# Swapping side chains on a minibinder for a bacterial cupin

The target, a bacterial cupin domain-containing protein: MKRRAFLPLLGVAPWGLAAAVRSPFRLMQPEQLHFQDDGIIPNNVYPLLVYRQAFTTRDAAGAAWLEQHFAANNWTNSWRNGVYNFHHYHSTSHEVLGVYAGTALLHLGGEKGQKVTVQAGDILVIPAGVGHKDLGSTDLGIVGAYPDGRSWDVNRGLPGERPKTDKNIAALPRPTTDPYLGKAGGLLTTWR

The starting design, a helical minibinder of 63 residues: VTDAELKTEAERLLREAREMLDAARAAGVSDAQRKQMLLKFLGQDSNMRMISRYFDDFMRLLQ

Modelled complex:
Amino acid sequence: MKRRAFLPLLGVAPWGLAAAVRSPFRLMQPEQLHFQDDGIIPNNVYPLLVYRQAFTTRDAAGAAWLEQHFAANNWTNSWRNGVYNFHHYHSTSHEVLGVYAGTALLHLGGEKGQKVTVQAGDILVIPAGVGHKDLGSTDLGIVGAYPDGRSWDVNRGLPGERPKTDKNIAALPRPTTDPYLGKAGGLLTTWR
Amino acid sequence: VTDAELKTEAERLLREAREMLDAARAAGVSDAQRKQMLLKFLGQDSNMRMISRYFDDFMRLLQ
Repeated sequence: MKRRAFLPLLGVAPWGLAAAVRSPFRLMQPEQLHFQDDGIIPNNVYPLLVYRQAFTTRDAAGAAWLEQHFAANNWTNSWRNGVYNFHHYHSTSHEVLGVYAGTALLHLGGEKGQKVTVQAGDILVIPAGVGHKDLGSTDLGIVGAYPDGRSWDVNRGLPGERPKTDKNIAALPRPTTDPYLGKAGGLLTTWR
Repeated sequence: VTDAELKTEAERLLREAREMLDAARAAGVSDAQRKQMLLKFLGQDSNMRMISRYFDDFMRLLQ
């Protein structure tokens, strides 16, 4: 197991010059999942977005594609791993997860939330405050990234976290681009 | 992977994380930045079952 120094990648994908109107990225509408504050996990009024089978690269090539694509849309400070197997949420940043390998059953929105199967090719855009937990996974590989490269925290729904985490969530700037669709849609239309 | 193997790996990573955090503290890295360094360390190609099981032990390194 090797630990890599985290270096920001400088570069712009040339998609704007070569992109055709038949690109699958420009036509995709995400699934929207809404979660209420359950008194433990704050969740968010913004929906969690799911892009099913959004990209076709896998494994190391898939991870690299996700990092580059998210970075081109100003979602950076990325990592490669999985999801914790306890309920948690981030209060200091929104998050995107891209699945480049394997499968998982995720519990989203806290204990009273929704259980969702994800697999390689899927992208999830998680508003700050929305709970997530791995209930079981197989060979899972995930790239996580953050708008403006924001730092994140880890909150578990424990006493003493709120209302500070609520204030953090409320103070977050609205992202100017969707991590998958850029300026073409996604959170720009659903996070209002 | 057995429970004993998970514990051995966790002990190794706890030592590595402690060394990293001690060096960062000695270099004047802020509490907030050291916390982010730890979370990124845990977000690297590691066994998430082990990381989840020992999460509180890792977080105690920030004290």

The site consists of two loop segments of the target, one running from N77 to F86 and the other from S151 to R156. Every residue named here with a number of 77 or higher belongs to the target, and those with lower numbers belong to the binder.

At the start, Q36, L39 and K40 on the binder's second helix gather around W152. On the third helix, M48, I51 and F55 lie against Y84, while D56 forms a salt bridge with R156.

Every structure and binding effect described here is computed, not measured. Each round makes one or more swaps in the running best and is compared with it.

## Round 1: S52→N

S52, on the third helix, rests against the target's N85 and F86 and hydrogen-bonds to the backbone of N85. With asparagine here, the design is predicted to bind more tightly, and it becomes the running best.

N52 keeps the hydrogen bond and now lies against Y84 and N85. Elsewhere, a backbone hydrogen bond to N81 passes from Q44 to S46, and F55 loses contact with R156. The slightly longer amide may fit this loop better while preserving the polar link.

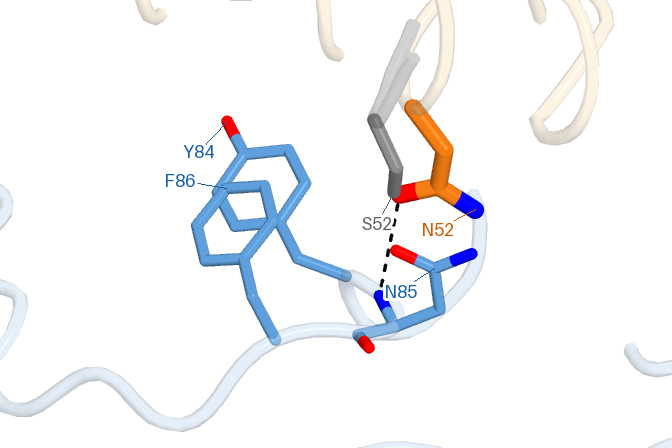
S52→N beside target Y84, N85 and F86, with the old side chain in gray, the new one in orange and the target's residues in blue. Each close-up shows one of several predicted models, with close polar atoms joined by dashes; only those that persist from model to model count as bonds in the text.

## Round 2: F55→K

F55 sits on the third helix against the aromatic rings of Y84 and F86. The swap is predicted to destabilize the complex severely, so F55 stays.

The model cannot place this variant reliably, leaving its contacts unknown. Lysine probably suits the spot poorly because it replaces a broad nonpolar face with a positive charge, close to the target's own positive R156.

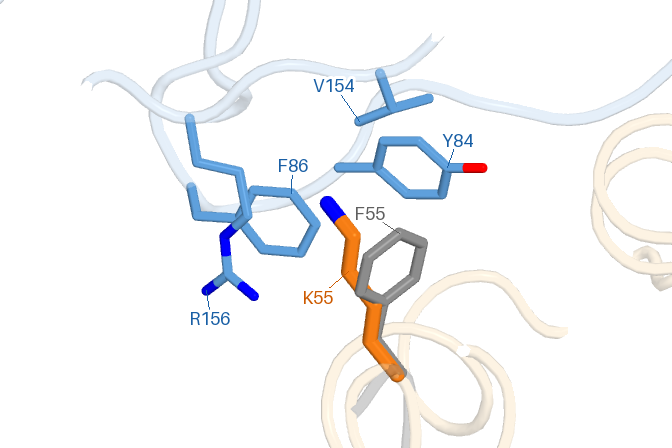
F55→K laid onto the earlier design's pose, with target Y84, F86, V154 and R156.

## Round 3: L39→I/N52→Y/D56→Q

L39, on the second helix, touches W152, D153 and V154. N52 meets Y84 and bonds to the N85 backbone, and D56 pairs with R156. The modelled interaction gets much weaker, and all three swaps are dropped.

No dependable arrangement of the complex emerges. Isoleucine branches closer to the backbone, tyrosine needs far more room, and glutamine lacks the charge for a salt bridge. Any of these could contribute.

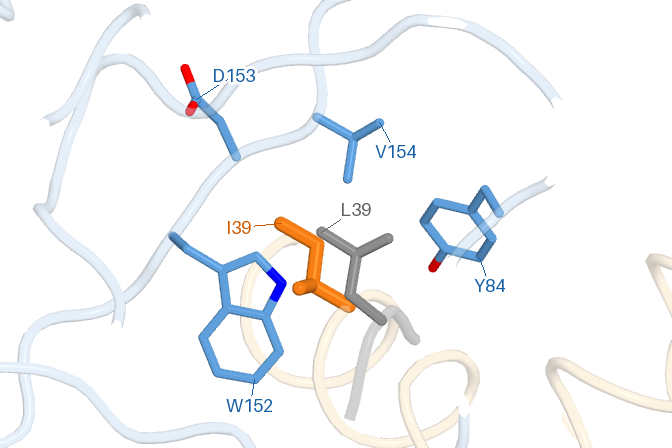
L39→I superimposed on the earlier design's pose, with target Y84, W152, D153 and V154.

## Round 4: K40→R/G43→S/F55→L

On the second helix, K40 hydrogen-bonds to N77 and leans on W152, while G43 makes a backbone-to-backbone hydrogen bond with R80. F55 contacts Y84 and F86. By the model, this variant is far less likely to bind, and the running best stands.

R40 bonds to N77 and to the backbones of N77 and S78. S43 touches W79 and W152, and its backbone bonds to N81. However, L55 reaches only F86, N52 also leaves Y84, and neither Q36 nor residue 40 still lies against W152. The lost packing around these rings may outweigh the new hydrogen bonds, though no single swap can be blamed.

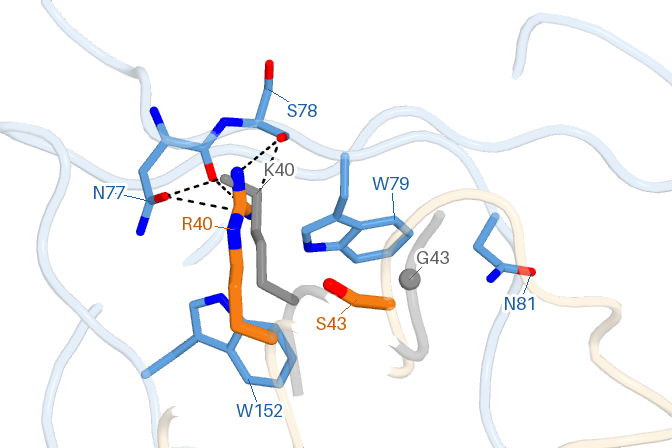
K40→R/G43→S among target N77, S78, W79, N81 and W152.

## Round 5: N52→F

N52 lies along Y84 and N85, bonded to the backbone of the latter. The phenylalanine variant is predicted to bind much more weakly and is set aside.

Its position on the target is uncertain. A phenyl ring cannot replace the amide's hydrogen bond, and it may also be too large to sit so near the loop.

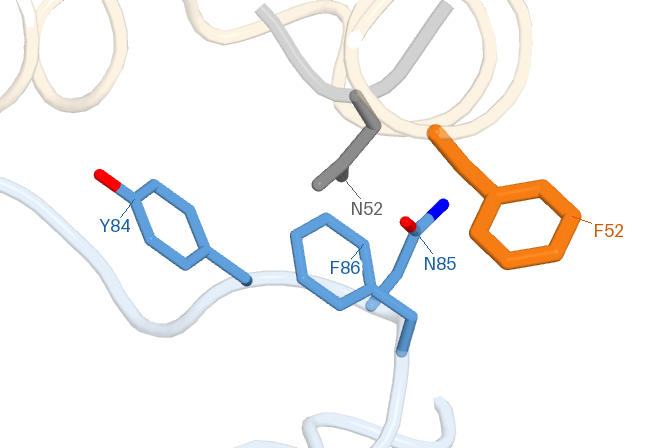
N52→F next to target Y84, N85 and F86.

## Round 6: L39→Y/K40→M/D45→A

All three positions are on the second helix. L39 covers W152 through V154, K40 engages N77 and W152, and the backbone of D45 bonds to that of R80. Together the swaps are predicted to destabilize the complex greatly, and none is kept.

There is no trustworthy structure to inspect. Methionine cannot donate lysine's hydrogen bond to N77, and alanine might alter the local conformation near R80, but this round cannot separate the causes.

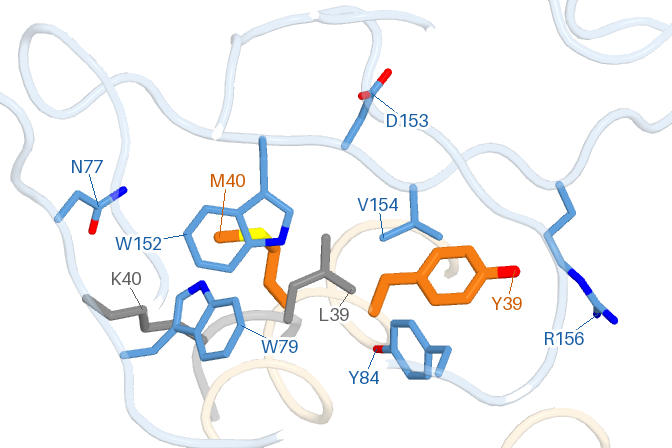
L39→Y/K40→M with target residues including N77, W152, D153 and V154.

## Round 7: G43→M

G43 has no side chain to offer, and meets the target through its backbone hydrogen bond with R80. The modelled interaction gets stronger with methionine, and M43 joins N52 in the running best.

The new side chain reaches W79, N81, Y84 and W152, and its backbone bonds to N81. The backbone bonds from L42 to N81 and from D45 to R80 disappear. Filling the space among the aromatic rings with a flexible, nonpolar chain seems to more than repay those losses.

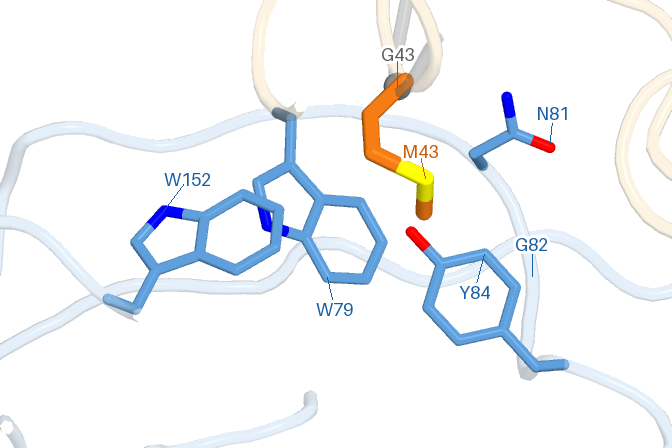
G43→M amid target W79, N81, G82, Y84 and W152.

## Round 8: N52→M

N52 still touches Y84 and N85 and holds its bond to the N85 backbone. Methionine here makes binding much less likely, by the model, so asparagine remains.

M52 spreads across Y84, N85 and F86 but makes no hydrogen bond. Serine and asparagine both make that bond, whereas every variant with a larger residue here fares badly. This suggests that a compact polar group matters more at this position than added surface.

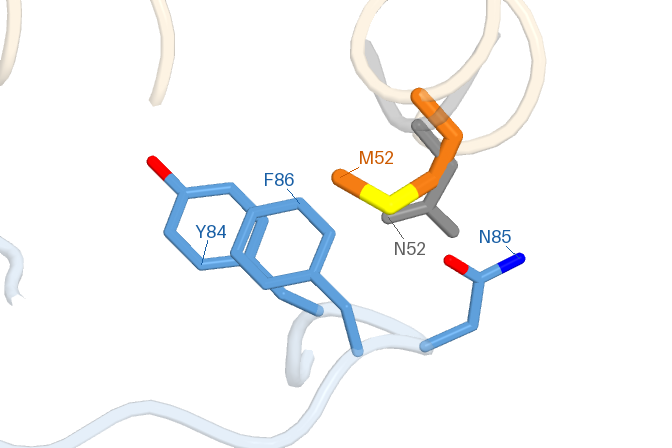
N52→M alongside target Y84, N85 and F86.

## Round 9: K35→Q/S46→G/N47→S

Neither K35, on the second helix, nor N47, in the following loop, has a lasting contact with the target. S46, also in that loop, bonds to N81 through its backbone. The trio is predicted to stabilize the complex, and all three swaps are carried forward.

Q35 now rests on D153, G46 retains the backbone bond, and S47 just grazes N81. The gain might come from the new contact or from glycine easing the turn between helices, but the swaps are not tested separately.

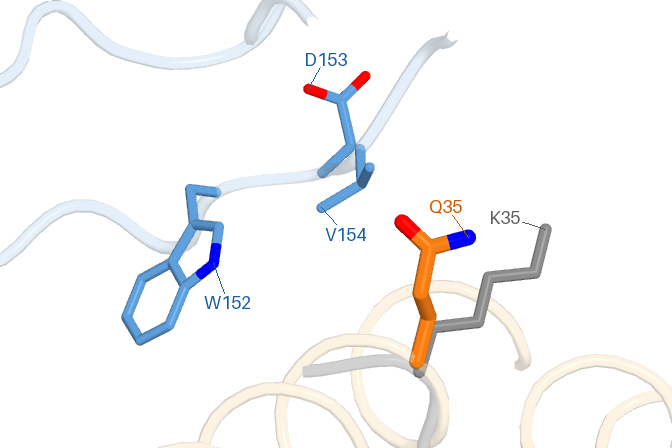
K35→Q near target W152, D153 and V154.

## Round 10: Q33→N/I51→D/F55→I

Q33, on the second helix, hydrogen-bonds to S151. On the third, I51 touches Y84, and F55 touches Y84, F86 and V154. Predicted binding is far weaker, and the running best is unchanged.

The model finds no convincing way to seat this variant. Placing a charge beside Y84 while removing the neighbouring phenyl ring could disrupt the nonpolar patch, and the shorter N33 may fall short of S151. How much each matters is unresolved.

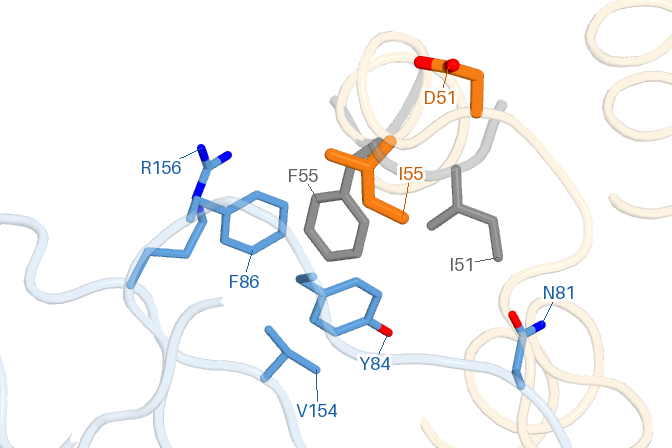
I51→D/F55→I overlaid on the earlier design's pose, with target N81, Y84, F86, V154 and R156.

## Round 11: L39→Y

L39 lies across W152, D153 and V154. With tyrosine as the only swap, the modelled interaction is about as strong as before, and leucine is retained.

Y39 touches the same residues, so there appears to be room for a ring but little reward for it. This hints that the other swaps, or the combination, caused the loss in round 6, although the surrounding design has changed since then.

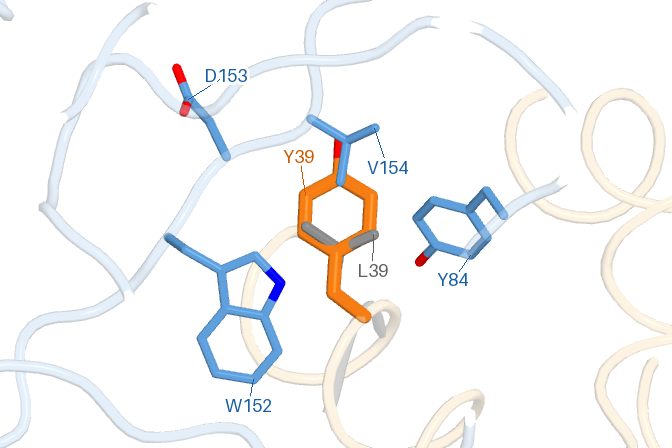
L39→Y facing target Y84, W152, D153 and V154.

## Round 12: M48→L

M48, on the third helix, runs along the target loop from N81 to Y84. The swap is predicted to leave the stability of the complex essentially unchanged, and M48 stays.

Leucine keeps G82, V83 and Y84 but gives up N81. Either nonpolar side chain seems to cover enough of this stretch.

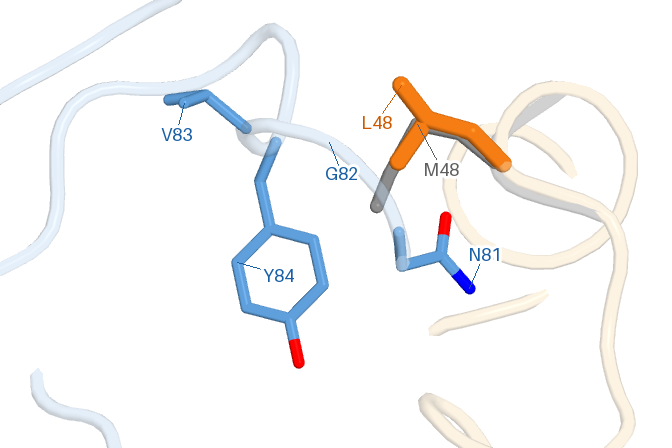
M48→L along target N81, G82, V83 and Y84.

## Round 13: I51→L

The target partner of I51 is Y84. The leucine variant is predicted to bind about as tightly, and it does not replace the running best.

L51 also rests on Y84. Moving the branch point of the side chain apparently matters little to this contact.

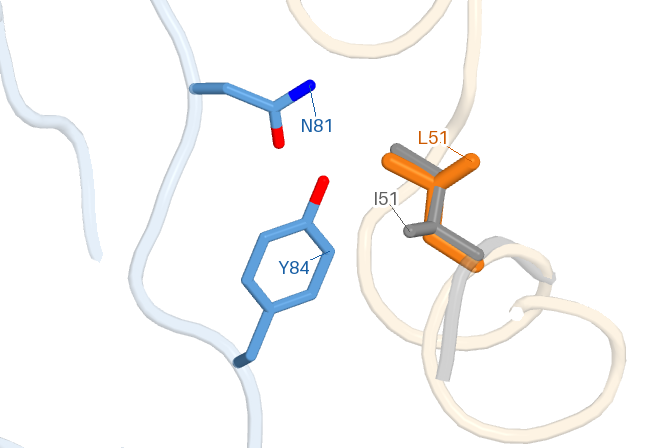
I51→L with target N81 and Y84.

## Round 14: I51→N

I51 presents a nonpolar surface to Y84. By the model, binding is about equally likely with asparagine, and isoleucine again remains.

N51 only brushes N81 and Y84, while the backbone of M48 gains a hydrogen bond to N81. That bond may compensate for the reduced packing, or position 51 may simply contribute little. Tolerance of a neutral amide does not show whether the charged aspartate of round 10 would be tolerated alone.

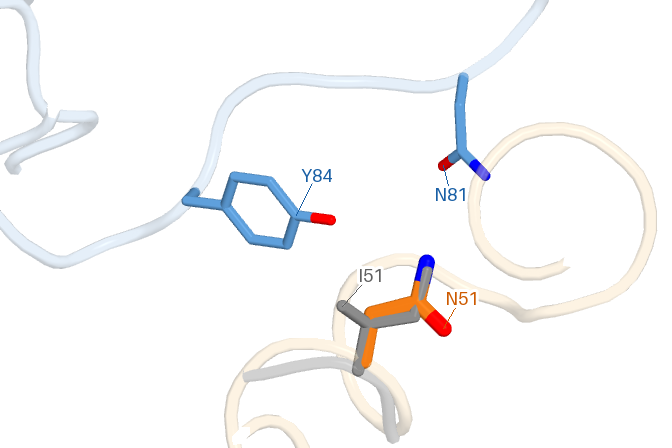
I51→N beside target N81 and Y84.

## Round 15: M43→E

In the running best, M43 contacts W79, N81 and Y84, with a backbone bond to N81. The modelled interaction holds roughly steady with glutamate, and methionine is kept.

E43 preserves the backbone bond and the W79 contact, and it hydrogen-bonds to Y84. That polar link plausibly offsets the lost packing. What methionine and glutamate share is reach, which may be what glycine lacked.

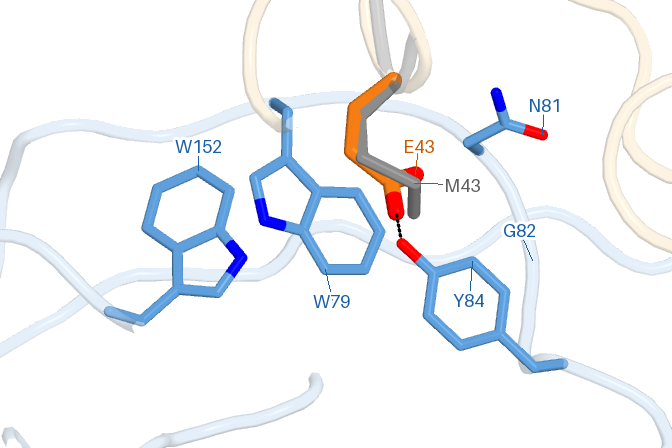
M43→E among target W79, N81, G82, Y84 and W152.

## Round 16: K40→R

K40 bonds to N77 and lies against W152. Arginine is predicted neither to stabilize nor to destabilize the complex appreciably, so lysine stays.

R40 keeps both interactions and adds hydrogen bonds to the backbones of N77 and S78. The contacts do not explain why these bring no gain. The result points away from arginine alone as the cause of the loss in round 4, though that round began from an earlier design.

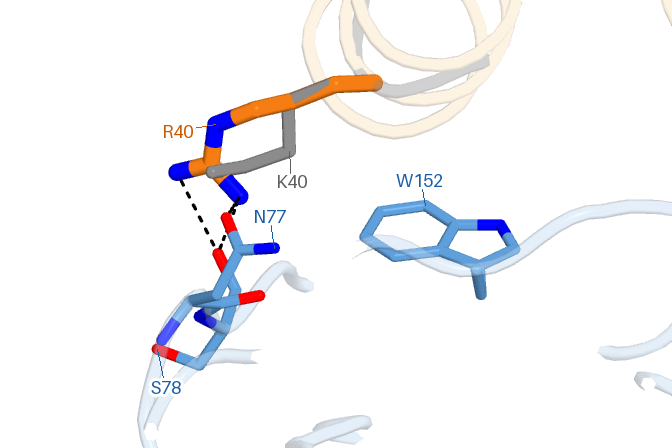
K40→R next to target N77, S78 and W152.

## Round 17: F55→M

F55 sits against Y84, F86 and V154. Predicted binding is much the same with methionine, and the running best keeps phenylalanine.

M55 holds Y84 and F86 but not V154, and M48 no longer lies against N81. Set beside the lysine of round 2, this suggests that the position needs a nonpolar chain that reaches both rings, and that it need not be aromatic. Leucine and isoleucine appear here only alongside other swaps, so their own effects remain unknown.

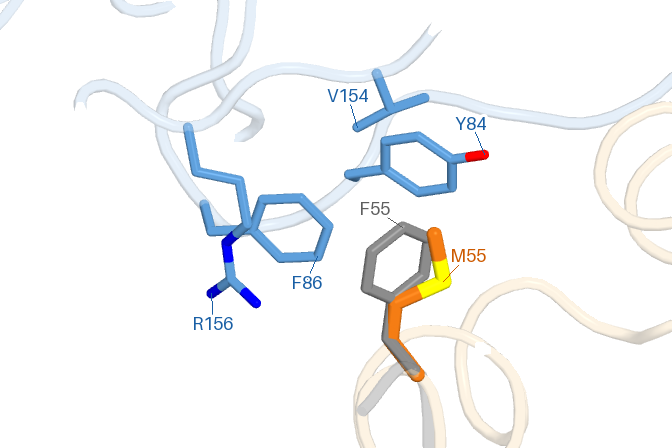
F55→M with target Y84, F86, V154 and R156.

## The final design

The overall best is the design from round 9, carrying K35→Q/G43→M/S46→G/N47→S/S52→N. It is predicted to bind far more tightly than the starting design, and its interface is modelled with confidence.

Its sequence: VTDAELKTEAERLLREAREMLDAARAAGVSDAQRQQMLLKFLMQDGSMRMINRYFDDFMRLLQ

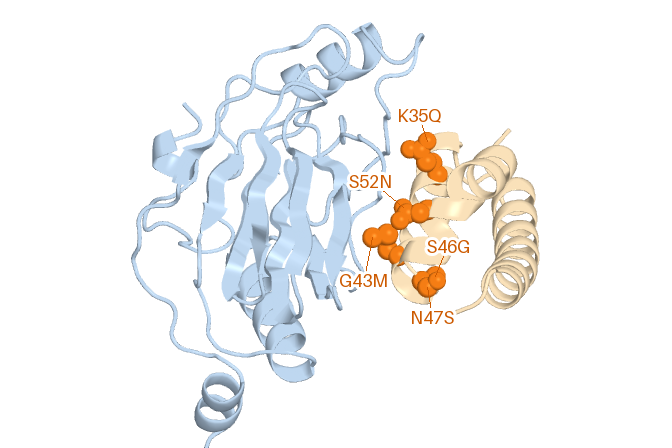
The whole final complex, with the target in pale blue, the binder in pale orange and the side chains that differ from the start as orange spheres.

## What this target wants from a binder

The predictions favor a binder that covers the aromatic residues of the target's loops. On the second helix, Q36, L39 and K40 surround W152, with tyrosine acceptable at 39 and arginine at 40. Position 43 does best with a long side chain that reaches W79 and Y84, whether methionine or glutamate. On the third helix, methionine or leucine serves at 48, and phenylalanine or methionine at 55 spans Y84 and F86. Position 51 is more forgiving, accepting isoleucine, leucine or asparagine.

Among the polar contacts, the clearest predicted preference is for asparagine at 52, bonded to the backbone of N85. The best design also links Q33 to S151, K40 to N77, D56 to R156, and the backbones of M43 and G46 to N81, though the separate worth of these links is untested.

The predictions argue against bulky nonpolar residues at 52 and lysine at 55. They also suggest caution about giving up packing around Y84 and W152 in exchange for extra hydrogen bonds.